# Side-chain swaps in a minibinder against glycine cleavage system H protein

The target was the H protein of the glycine cleavage system from Lactobacillaceae, a small carrier that shuttles reaction intermediates between enzymes. The binding site lay mainly along its β-strands, where acidic residues sat beside exposed nonpolar side chains.

Target sequence: MSEDAAYFWTKDVDGHTRLGLTKAAHETLGEVKYAELPAIGDKVSQNSAFLSVEATKAVSEFNCPINGTVVAVNPALSENFDALNSVEDGVAWLIDVD

Starting minibinder, 87 residues: SIMRYIVFIKSKEKPLKLYKKVKRVLEENGLEVLPAEPEGGWSFIKVAPAKSFEELEEIGKVFERVRDRLKEVLEEGSELEIIKEVN

Predicted complex (target, then binder):
Amino acid sequence: MSEDAAYFWTKDVDGHTRLGLTKAAHETLGEVKYAELPAIGDKVSQNSAFLSVEATKAVSEFNCPINGTVVAVNPALSENFDALNSVEDGVAWLIDVD
Amino acid sequence: SIMRYIVFIKSKEKPLKLYKKVKRVLEENGLEVLPAEPEGGWSFIKVAPAKSFEELEEIGKVFERVRDRLKEVLEEGSELEIIKEVN
């Protein structure tokens, strides 16, 4: 488990692992304004950086809680990052990892 | 009490790009970097507090070694201050 594991929830979605930000992450960051995410096909590794966030209370880089290959990125984030501020996990997810 | 170093940087670079560059340099040298606090064009980047005066002194030596490298990764015209805080 990475030190940043408390900042991410995981769910199984069609045999892949979906990652999103927990309430604890939002309490630390405030409202997300901008994020840099991995692309489909990128590898992510436990305890290695995969997500960077600029938010109202903080600017930070987070280590990934799991290993795998990115197979999906939330398409809503191509428009803007407001989806990450939703309380709905189906709206506010980051990536799917295989 | 708190014994720590804080890096104050003013730069034209976007805050996230600046943070990642500085974090990389500090982590490569064994320092744990905390989230930055943006304020008025400045970034306040703290490292994890020292647990003893001896550890604080060792962190200071790291900053002496990396000061030039930090200046190299910052955009020209950036301002850099490194402050020791003991409370």
């Amino acid at each position: 488990m990475s030190e940043d594991a408390a900042y991410f929830w995981t769910k199984d979605v069609d045999g892949h692992t979906r990652l999103g930000l927990t309430k604890a992450a939002h309490e630390t960051l405030g409202e997300v304004k901008y994020a840099e995410l991995p692309a489909i096909g990128d590898k992510v590794s436990q305890n290695s950086a995969f997500l960077s966030v600029e938010a109202t209370k903080a600017v930070s880089e987070f280590n990934c809680p799991i290993n795998g290959t990115v197979v999906a990125v939330n398409p809503a984030l191509s428009e803007n990052f407001d989806a990450l501020n939703s309380v709905e996990d189906g709206v506010a997810w980051l990536i799917d990892v295989d | 009490s708190i014994m720590r170093y804080i890096v104050f940087i003013k730069s034209k670079e976007k805050p996230l790009k600046l943070y990642k560059k500085v974090k990389r340099v500090l982590e490569e040298n064994g320092l744990e970097v905390l989230p930055a606090e943006p304020e008025g064009g400045w970034s306040f980047i703290k490292v994890a507090p020292a647990k003893s005066f001896e550890e604080l002194e060792e962190i200071g030596k790291v900053f002496e070694r990396v000061r030039d490298r930090l200046k190299e990764v910052l955009e020209e015209g950036s301002e850099l201050e490194i402050i020791k805080e003991v409370n």

The binder's first helix lay across target residues Y34, E36, S52 to E54 and V59 to E61, while its second strand formed a backbone hydrogen bond with target V59. All structures and outcomes described here were computed, and none was measured. Each variant was made from the best design so far, called the template, and compared with it. Swaps always refer to binder residues.

## P15K/K20P

In the first helix, binder P15 rested against target E54, and binder K20 formed a salt bridge with target E36. Replacing them with lysine and proline, respectively, was predicted to impair binding. The variant could not be placed reliably on the target. Proline at position 20 removed a positive charge and may have distorted the helix, although P15K could also have contributed.

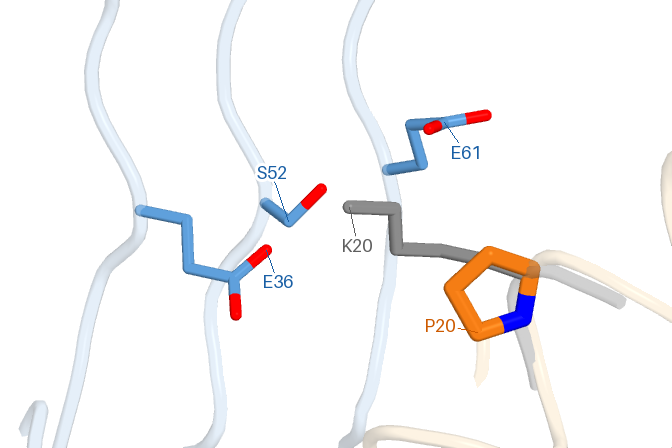
K20P laid onto the template's pose near target E36, S52 and E61, with the old side chain gray, the new one orange and target residues blue. The close-ups each come from a single predicted structure, whose polar contacts are dashed; a bond that most other predictions lack is treated as absent in the text.

## L16T/K20H

Threonine replaced L16, a first-helix residue that touched target Y34, E36, S52, V53 and V59, while histidine replaced the lysine paired with target E36. The variant came out behind in the prediction, and its position on the target was uncertain. Threonine offers less nonpolar surface than leucine and histidine is mostly uncharged at neutral pH, so either swap could have been costly.

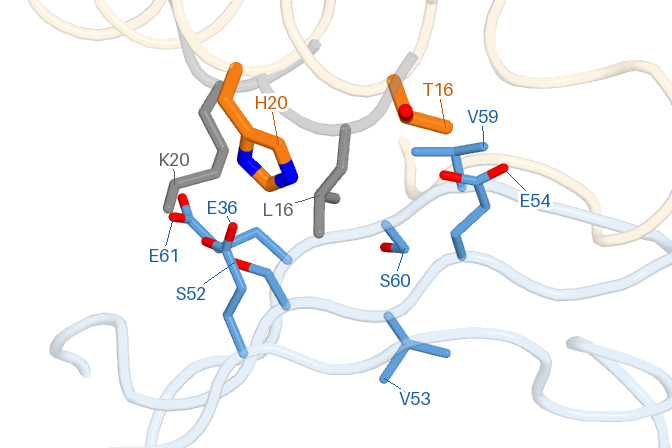
L16T/K20H laid onto the template's pose, with target E36, S52, V53, E54, V59, S60 and E61.

## L16R/P35Y

The same leucine, seated between target Y34 and V59, became arginine, and P35, a loop residue touching target S60, became tyrosine. The predicted effect was negative. No dependable binding arrangement emerged. A long, charged side chain may have fitted poorly in the leucine's partly nonpolar seat, but its effect was not separated from that of the tyrosine.

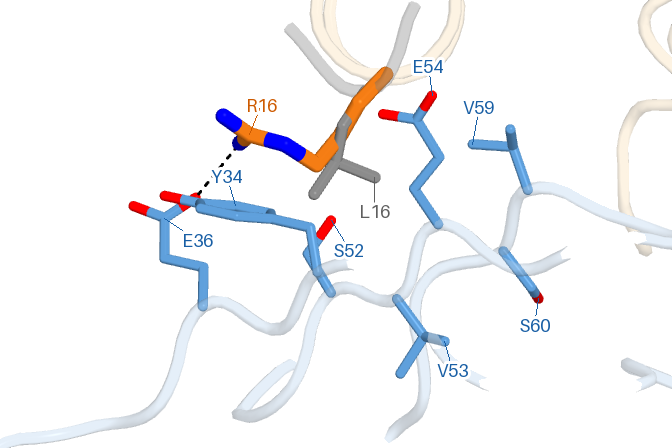
L16R with target Y34, E36, S52, V53, E54, V59 and S60.

## K23G/E32I

Glycine replaced first-helix K23, which formed a salt bridge with target E61, and isoleucine replaced loop residue E32, which lay near the like-charged target E3. The variant was predicted to bind more weakly, and its contacts could not be assigned. Any relief of repulsion was perhaps outweighed by losing the salt bridge or by putting flexible glycine in a helix.

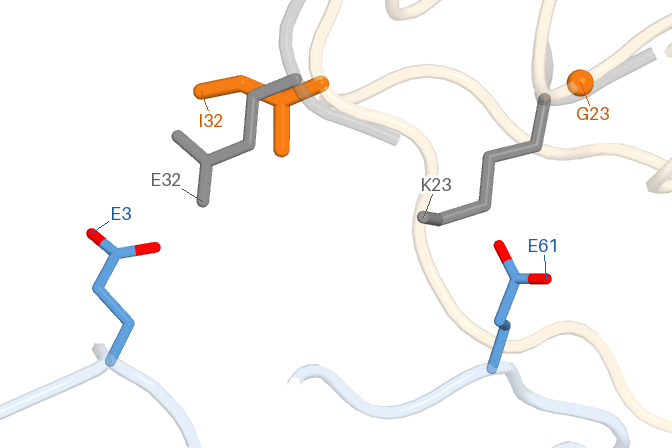
K23G/E32I laid onto the template's pose, with target E3 and E61.

## P15A/L16V

Two neighbors in the first helix became smaller: P15, which touched target E54, and L16, which met target Y34, E36, S52, V53 and V59. This variant was predicted to bind more tightly and became the template.

Binder A15 still touched target E54, and V16 kept most of leucine's partners while trading target V59 for E54. Nearby, binder K14 gained a contact with target Y34, and binder K17 a salt bridge with target E36. The smaller side chains may have let the helix settle more favorably, though neither swap could be credited alone.

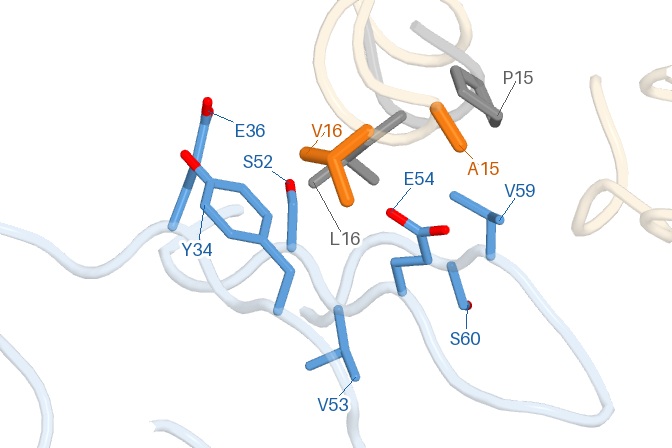
P15A/L16V with target Y34, E36, S52, V53, E54, V59 and S60.

## A15P/S43L

Binder A15, beside target E54, reverted to proline, and S43, a third-strand residue with no consistent target contact, became leucine. The pair came out far ahead in the prediction and was carried forward.

Both new residues touched target V59, and P15 also kept the contact with target E54. Enclosing an exposed valine with nonpolar groups from both helix and strand was a plausible source of the gain, but each swap's share remained unknown.

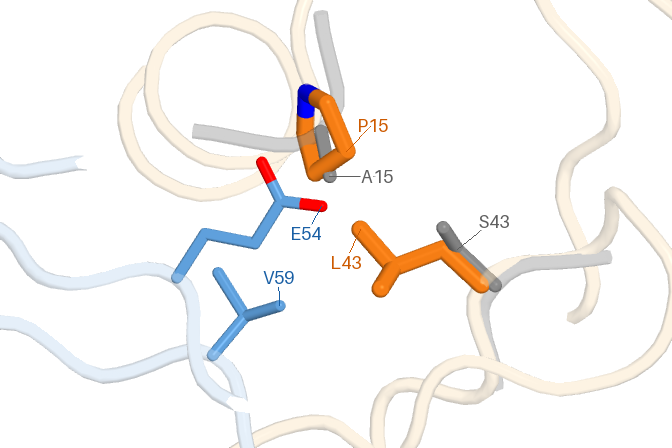
A15P/S43L with target E54 and V59.

## A36Y

Tyrosine replaced A36, the second-strand residue whose backbone was hydrogen-bonded to that of target V59. This single swap was predicted to be very harmful. The binder no longer had a well-defined placement. Backbone pairing requires the chains to approach closely, which probably left too little room for an aromatic ring.

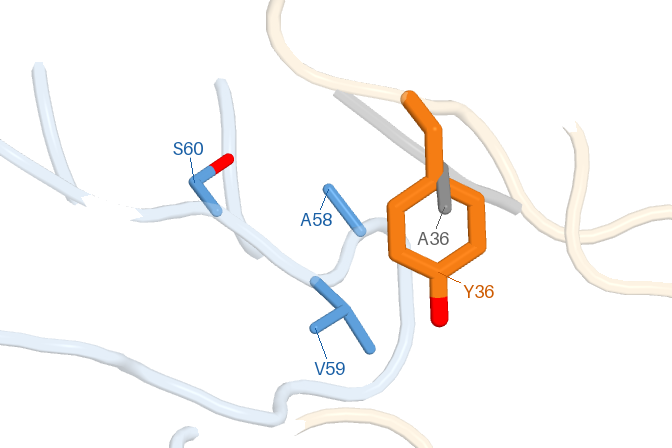
A36Y with target A58, V59 and S60.

## V16L/K17D

Binder V16, which touched target Y34, E36 and S52 to E54, returned to leucine. Its helix neighbor K17, salt-bridged to target E36, became aspartate. Together, the swaps were predicted to impair binding.

Binder D17 put a negative charge near target E36, and L16 reached target V59 but lost V53 and E54. Binder K14 also left target Y34, and P15 left target V59. Charge repulsion and a shift in the helix's seating were both plausible causes.

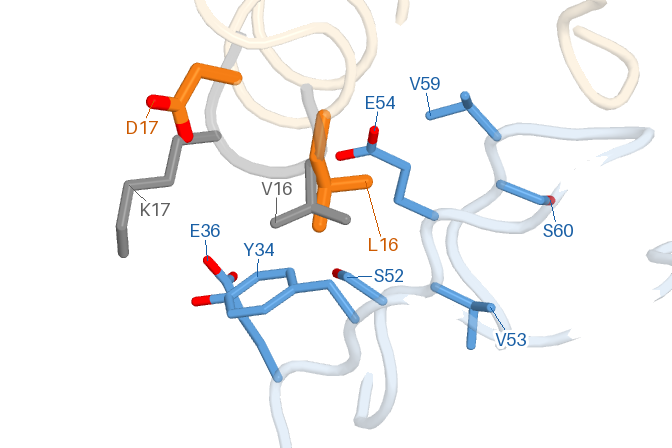
V16L/K17D with target Y34, E36, S52, V53, E54, V59 and S60.

## P35L/A36W

Leucine replaced the loop proline beside target S60, and tryptophan replaced the alanine paired with the backbone of target V59. The variant was predicted to bind far more weakly, and the modelled complex was unreliable. Crowding at position 36 would agree with A36Y, although a cost from P35L could not be excluded.

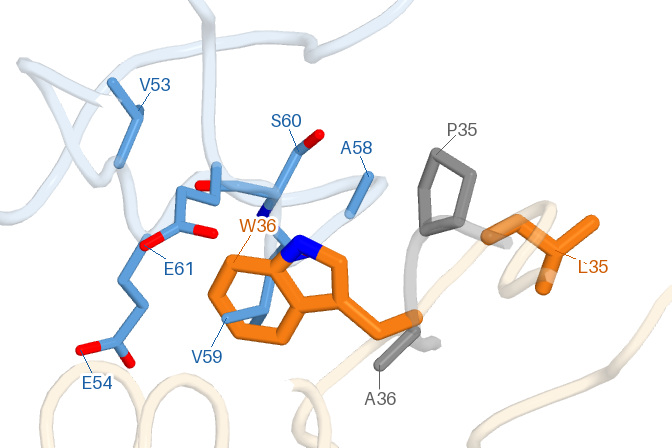
P35L/A36W laid onto the template's pose, with target V53, E54, A58, V59, S60 and E61.

## Y19L/L43K

First-helix Y19, which lay over target V59, S60 and E61 in the template, became leucine. Binder L43, also against target V59, became lysine. The predicted effect was strongly negative, with no trustworthy placement of the binder. Removing a broad ring and introducing a charge probably disrupted the nonpolar cover around the target's valine.

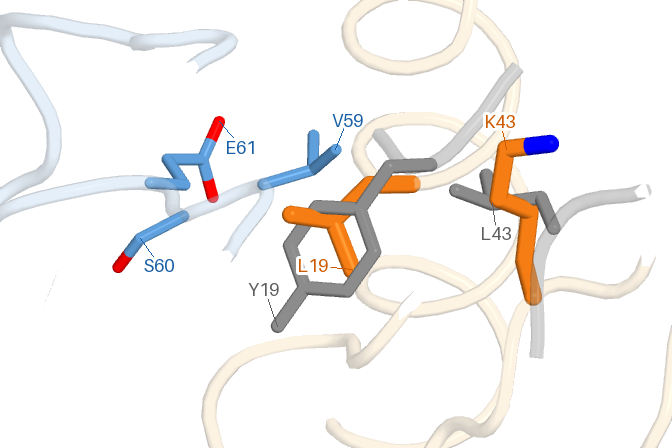
Y19L/L43K with target V59, S60 and E61.

## A36S

Serine added a hydroxyl group at binder position 36, the backbone partner of target V59. The variant came out far behind in the prediction. The backbone hydrogen bond persisted, so the contacts did not explain the loss. Taken with the aromatic swaps, this suggested a tight space that tolerated neither extra bulk nor a polar group.

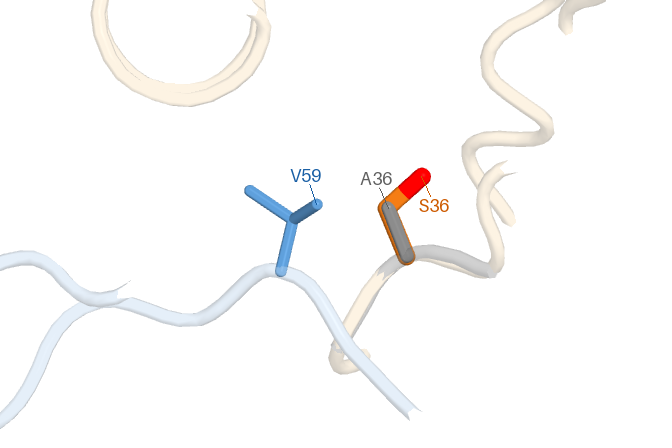
A36S with target V59.

## K14F/P35H

Two loop residues changed: K14, against target Y34, became phenylalanine, and P35, against target S60, became histidine. The combination was predicted to be harmful.

Binder F14 made no lasting target contact, H35 only grazed target A58, V59 and S60, and P15 lost target V59. Neither new ring appeared to find a surface that could make up for the lost packing.

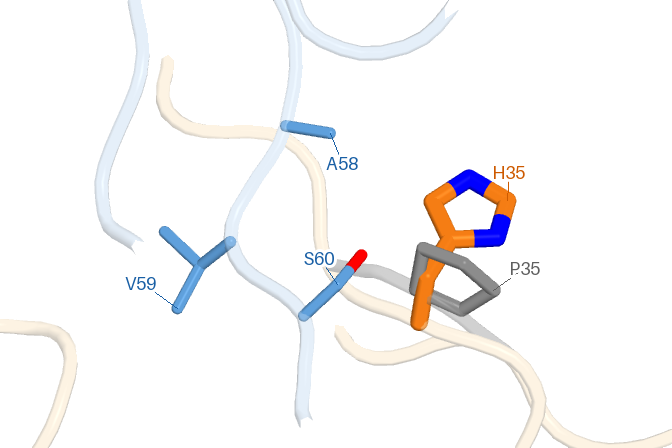
P35H with target A58, V59 and S60.

## Y19I/P35D

Isoleucine replaced the tyrosine spanning target V59 to E61, and aspartate replaced the proline beside target S60. These swaps were predicted to impair binding severely.

Binder I19 retained only target V59, while D35 formed a hydrogen bond with target S60. That bond apparently could not offset the reduced coverage at position 19, the cost of bringing a carboxylate to an acidic site, or both.

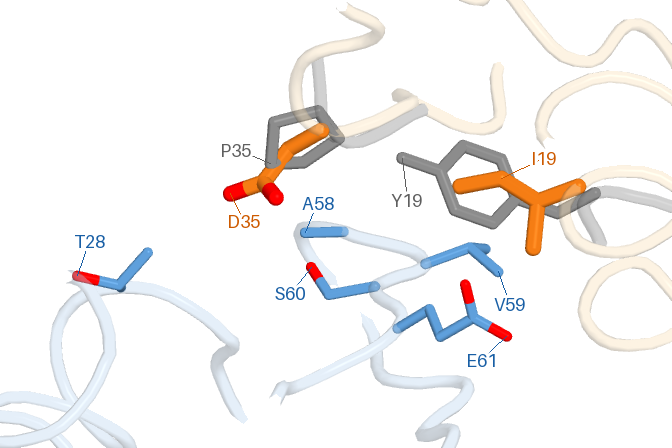
Y19I/P35D with target T28, A58, V59, S60 and E61.

## P35M

Loop residue P35, which touched only target S60, became methionine. The swap was predicted to improve binding and was kept in the template.

Binder M35 retained target S60 and also reached Y7, T28, A58 and F62. Its long, flexible, nonpolar side chain probably fitted a patch beyond proline's reach. Tyrosine, leucine, histidine and aspartate had each been tried here only alongside another swap, so their individual effects stayed unresolved.

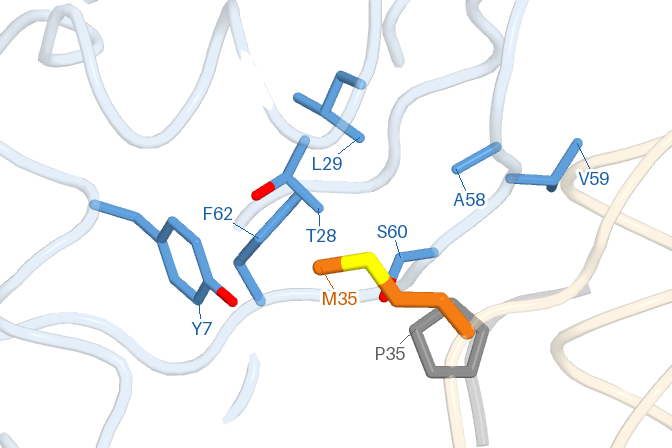
P35M with target Y7, T28, L29, A58, V59, S60 and F62.

## Y19M

Methionine replaced binder Y19, which covered target V59, S60 and E61. The variant was predicted to bind more weakly.

Binder M19 touched only target V59, and binder K20 lost its contact with target E61. As with isoleucine, a nonpolar chain preserved the valine contact but seemed unable to cover the strand as a flat ring did.

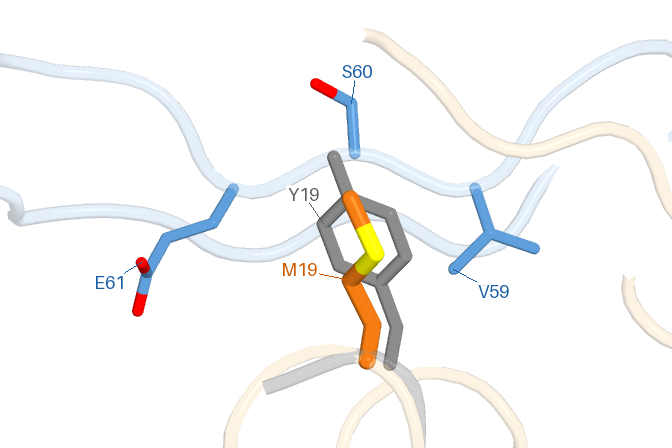
Y19M with target V59, S60 and E61.

## Y19K

The same tyrosine, lying along target V59 to E61, became lysine. The predicted effect was large and negative.

Binder K19 touched target V59 and E61, with a hydrogen bond to the former's backbone and a salt bridge to the latter. Binder V16 gained target V59, and K20 a hydrogen bond to target S52. However, binder M35 lost target Y7, T28 and A58. The binder may have shifted, gaining polar contacts at the expense of more valuable packing.

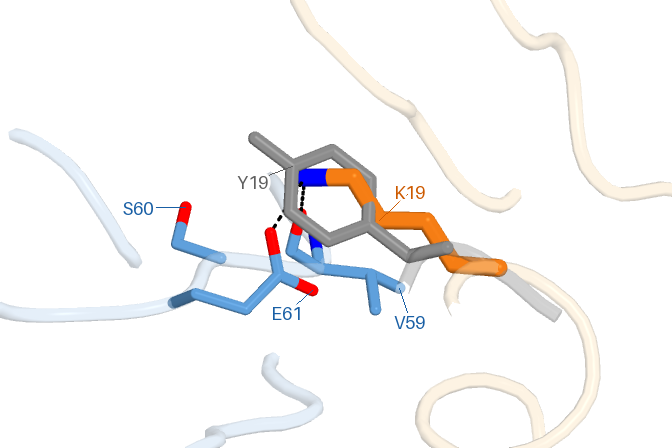
Y19K with target V59, S60 and E61.

## V16A/L43I

Alanine replaced V16, which met target Y34, E36 and S52 to E54, and isoleucine replaced L43, which leaned on target V59. The pair came out behind in the prediction.

Binder A16 kept only target Y34 and S52, and I43 scarcely reached target V59. Alanine was probably too short to fill its space, while isoleucine, which branches closer to the backbone, may have lacked leucine's reach.

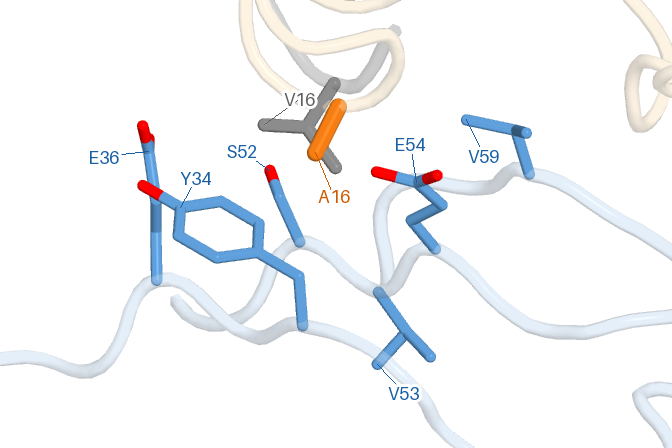
V16A with target Y34, E36, S52, V53, E54 and V59.

## K14W/P15Y

At the entrance to the first helix, tryptophan replaced K14, next to target Y34, and tyrosine replaced P15, next to target E54 and V59. The variant was predicted to bind much more weakly.

Both rings kept those partners, but binder K20 lost target E61, and M35 lost target Y7 and T28. The added bulk may have tilted the binder and loosened packing elsewhere.

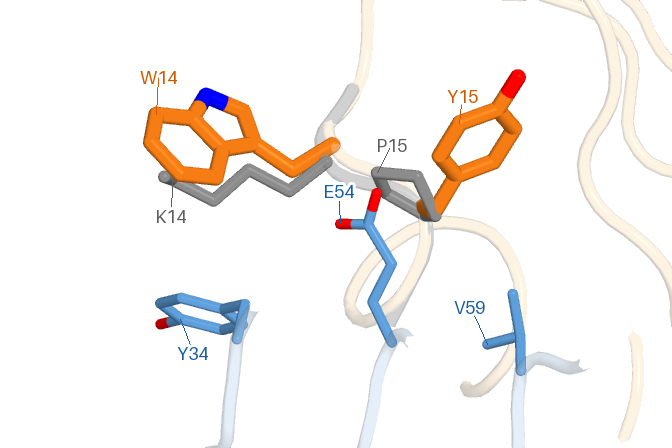
K14W/P15Y with target Y34, E54 and V59.

## F63L

Leucine replaced F63, a residue in the binder's second helix with no consistent target contact. The swap was predicted to be harmless but brought no clear gain, so the template was unchanged. Binder L63 also stayed clear of the target, which probably explained the neutral result.

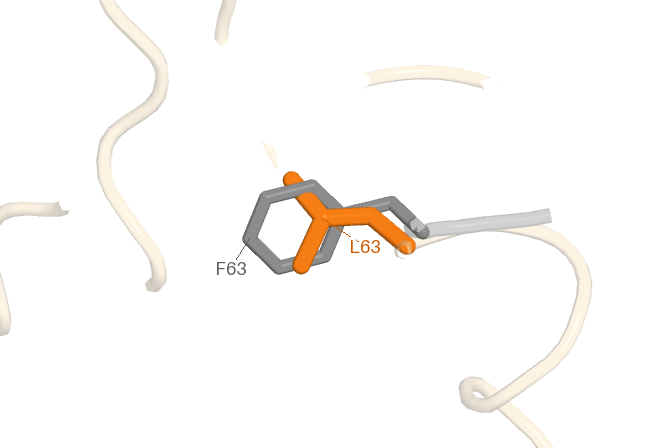
F63L, with no target residue close enough to be drawn.

## The best design overall

The best design carried L16V/P35M/S43L relative to the start and was predicted to bind far more tightly, with a confidently modelled interface.

Final sequence: SIMRYIVFIKSKEKPVKLYKKVKRVLEENGLEVLMAEPEGGWLFIKVAPAKSFEELEEIGKVFERVRDRLKEVLEEGSELEIIKEVN

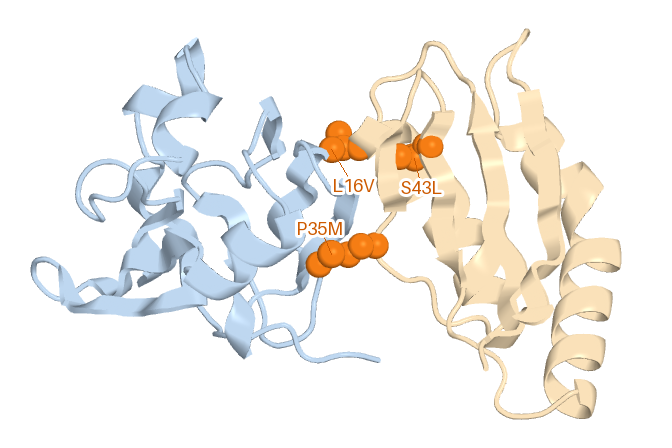
The whole final complex, with the target pale blue, the binder pale orange and the side chains changed by L16V/P35M/S43L as orange spheres.

## What this target wanted from a binder

The predictions favored close, largely nonpolar packing around target V59, supplied by binder P15, Y19, P38 and L43, together with a backbone hydrogen bond from position 36. Alanine was preferred at 36, where even serine was costly, and tyrosine's broad ring was preferred at 19. Methionine at 35 extended the interface to target Y7, T28 and F62. Compact valine appeared to suit position 16, although that position was never changed alone.

Around this core, the favored designs placed binder K17 and K20 near target E36, binder K23 near target E61, and binder K14 against target Y34. The predictions argued against enlarging A36 or replacing Y19, even in exchange for a salt bridge. With less certainty, because the swaps came in pairs, they also disfavored acidic residues at 17 and 35, lysine at 43, large rings at 14 and 15, and proline or glycine in place of the helix's salt-bridging lysines.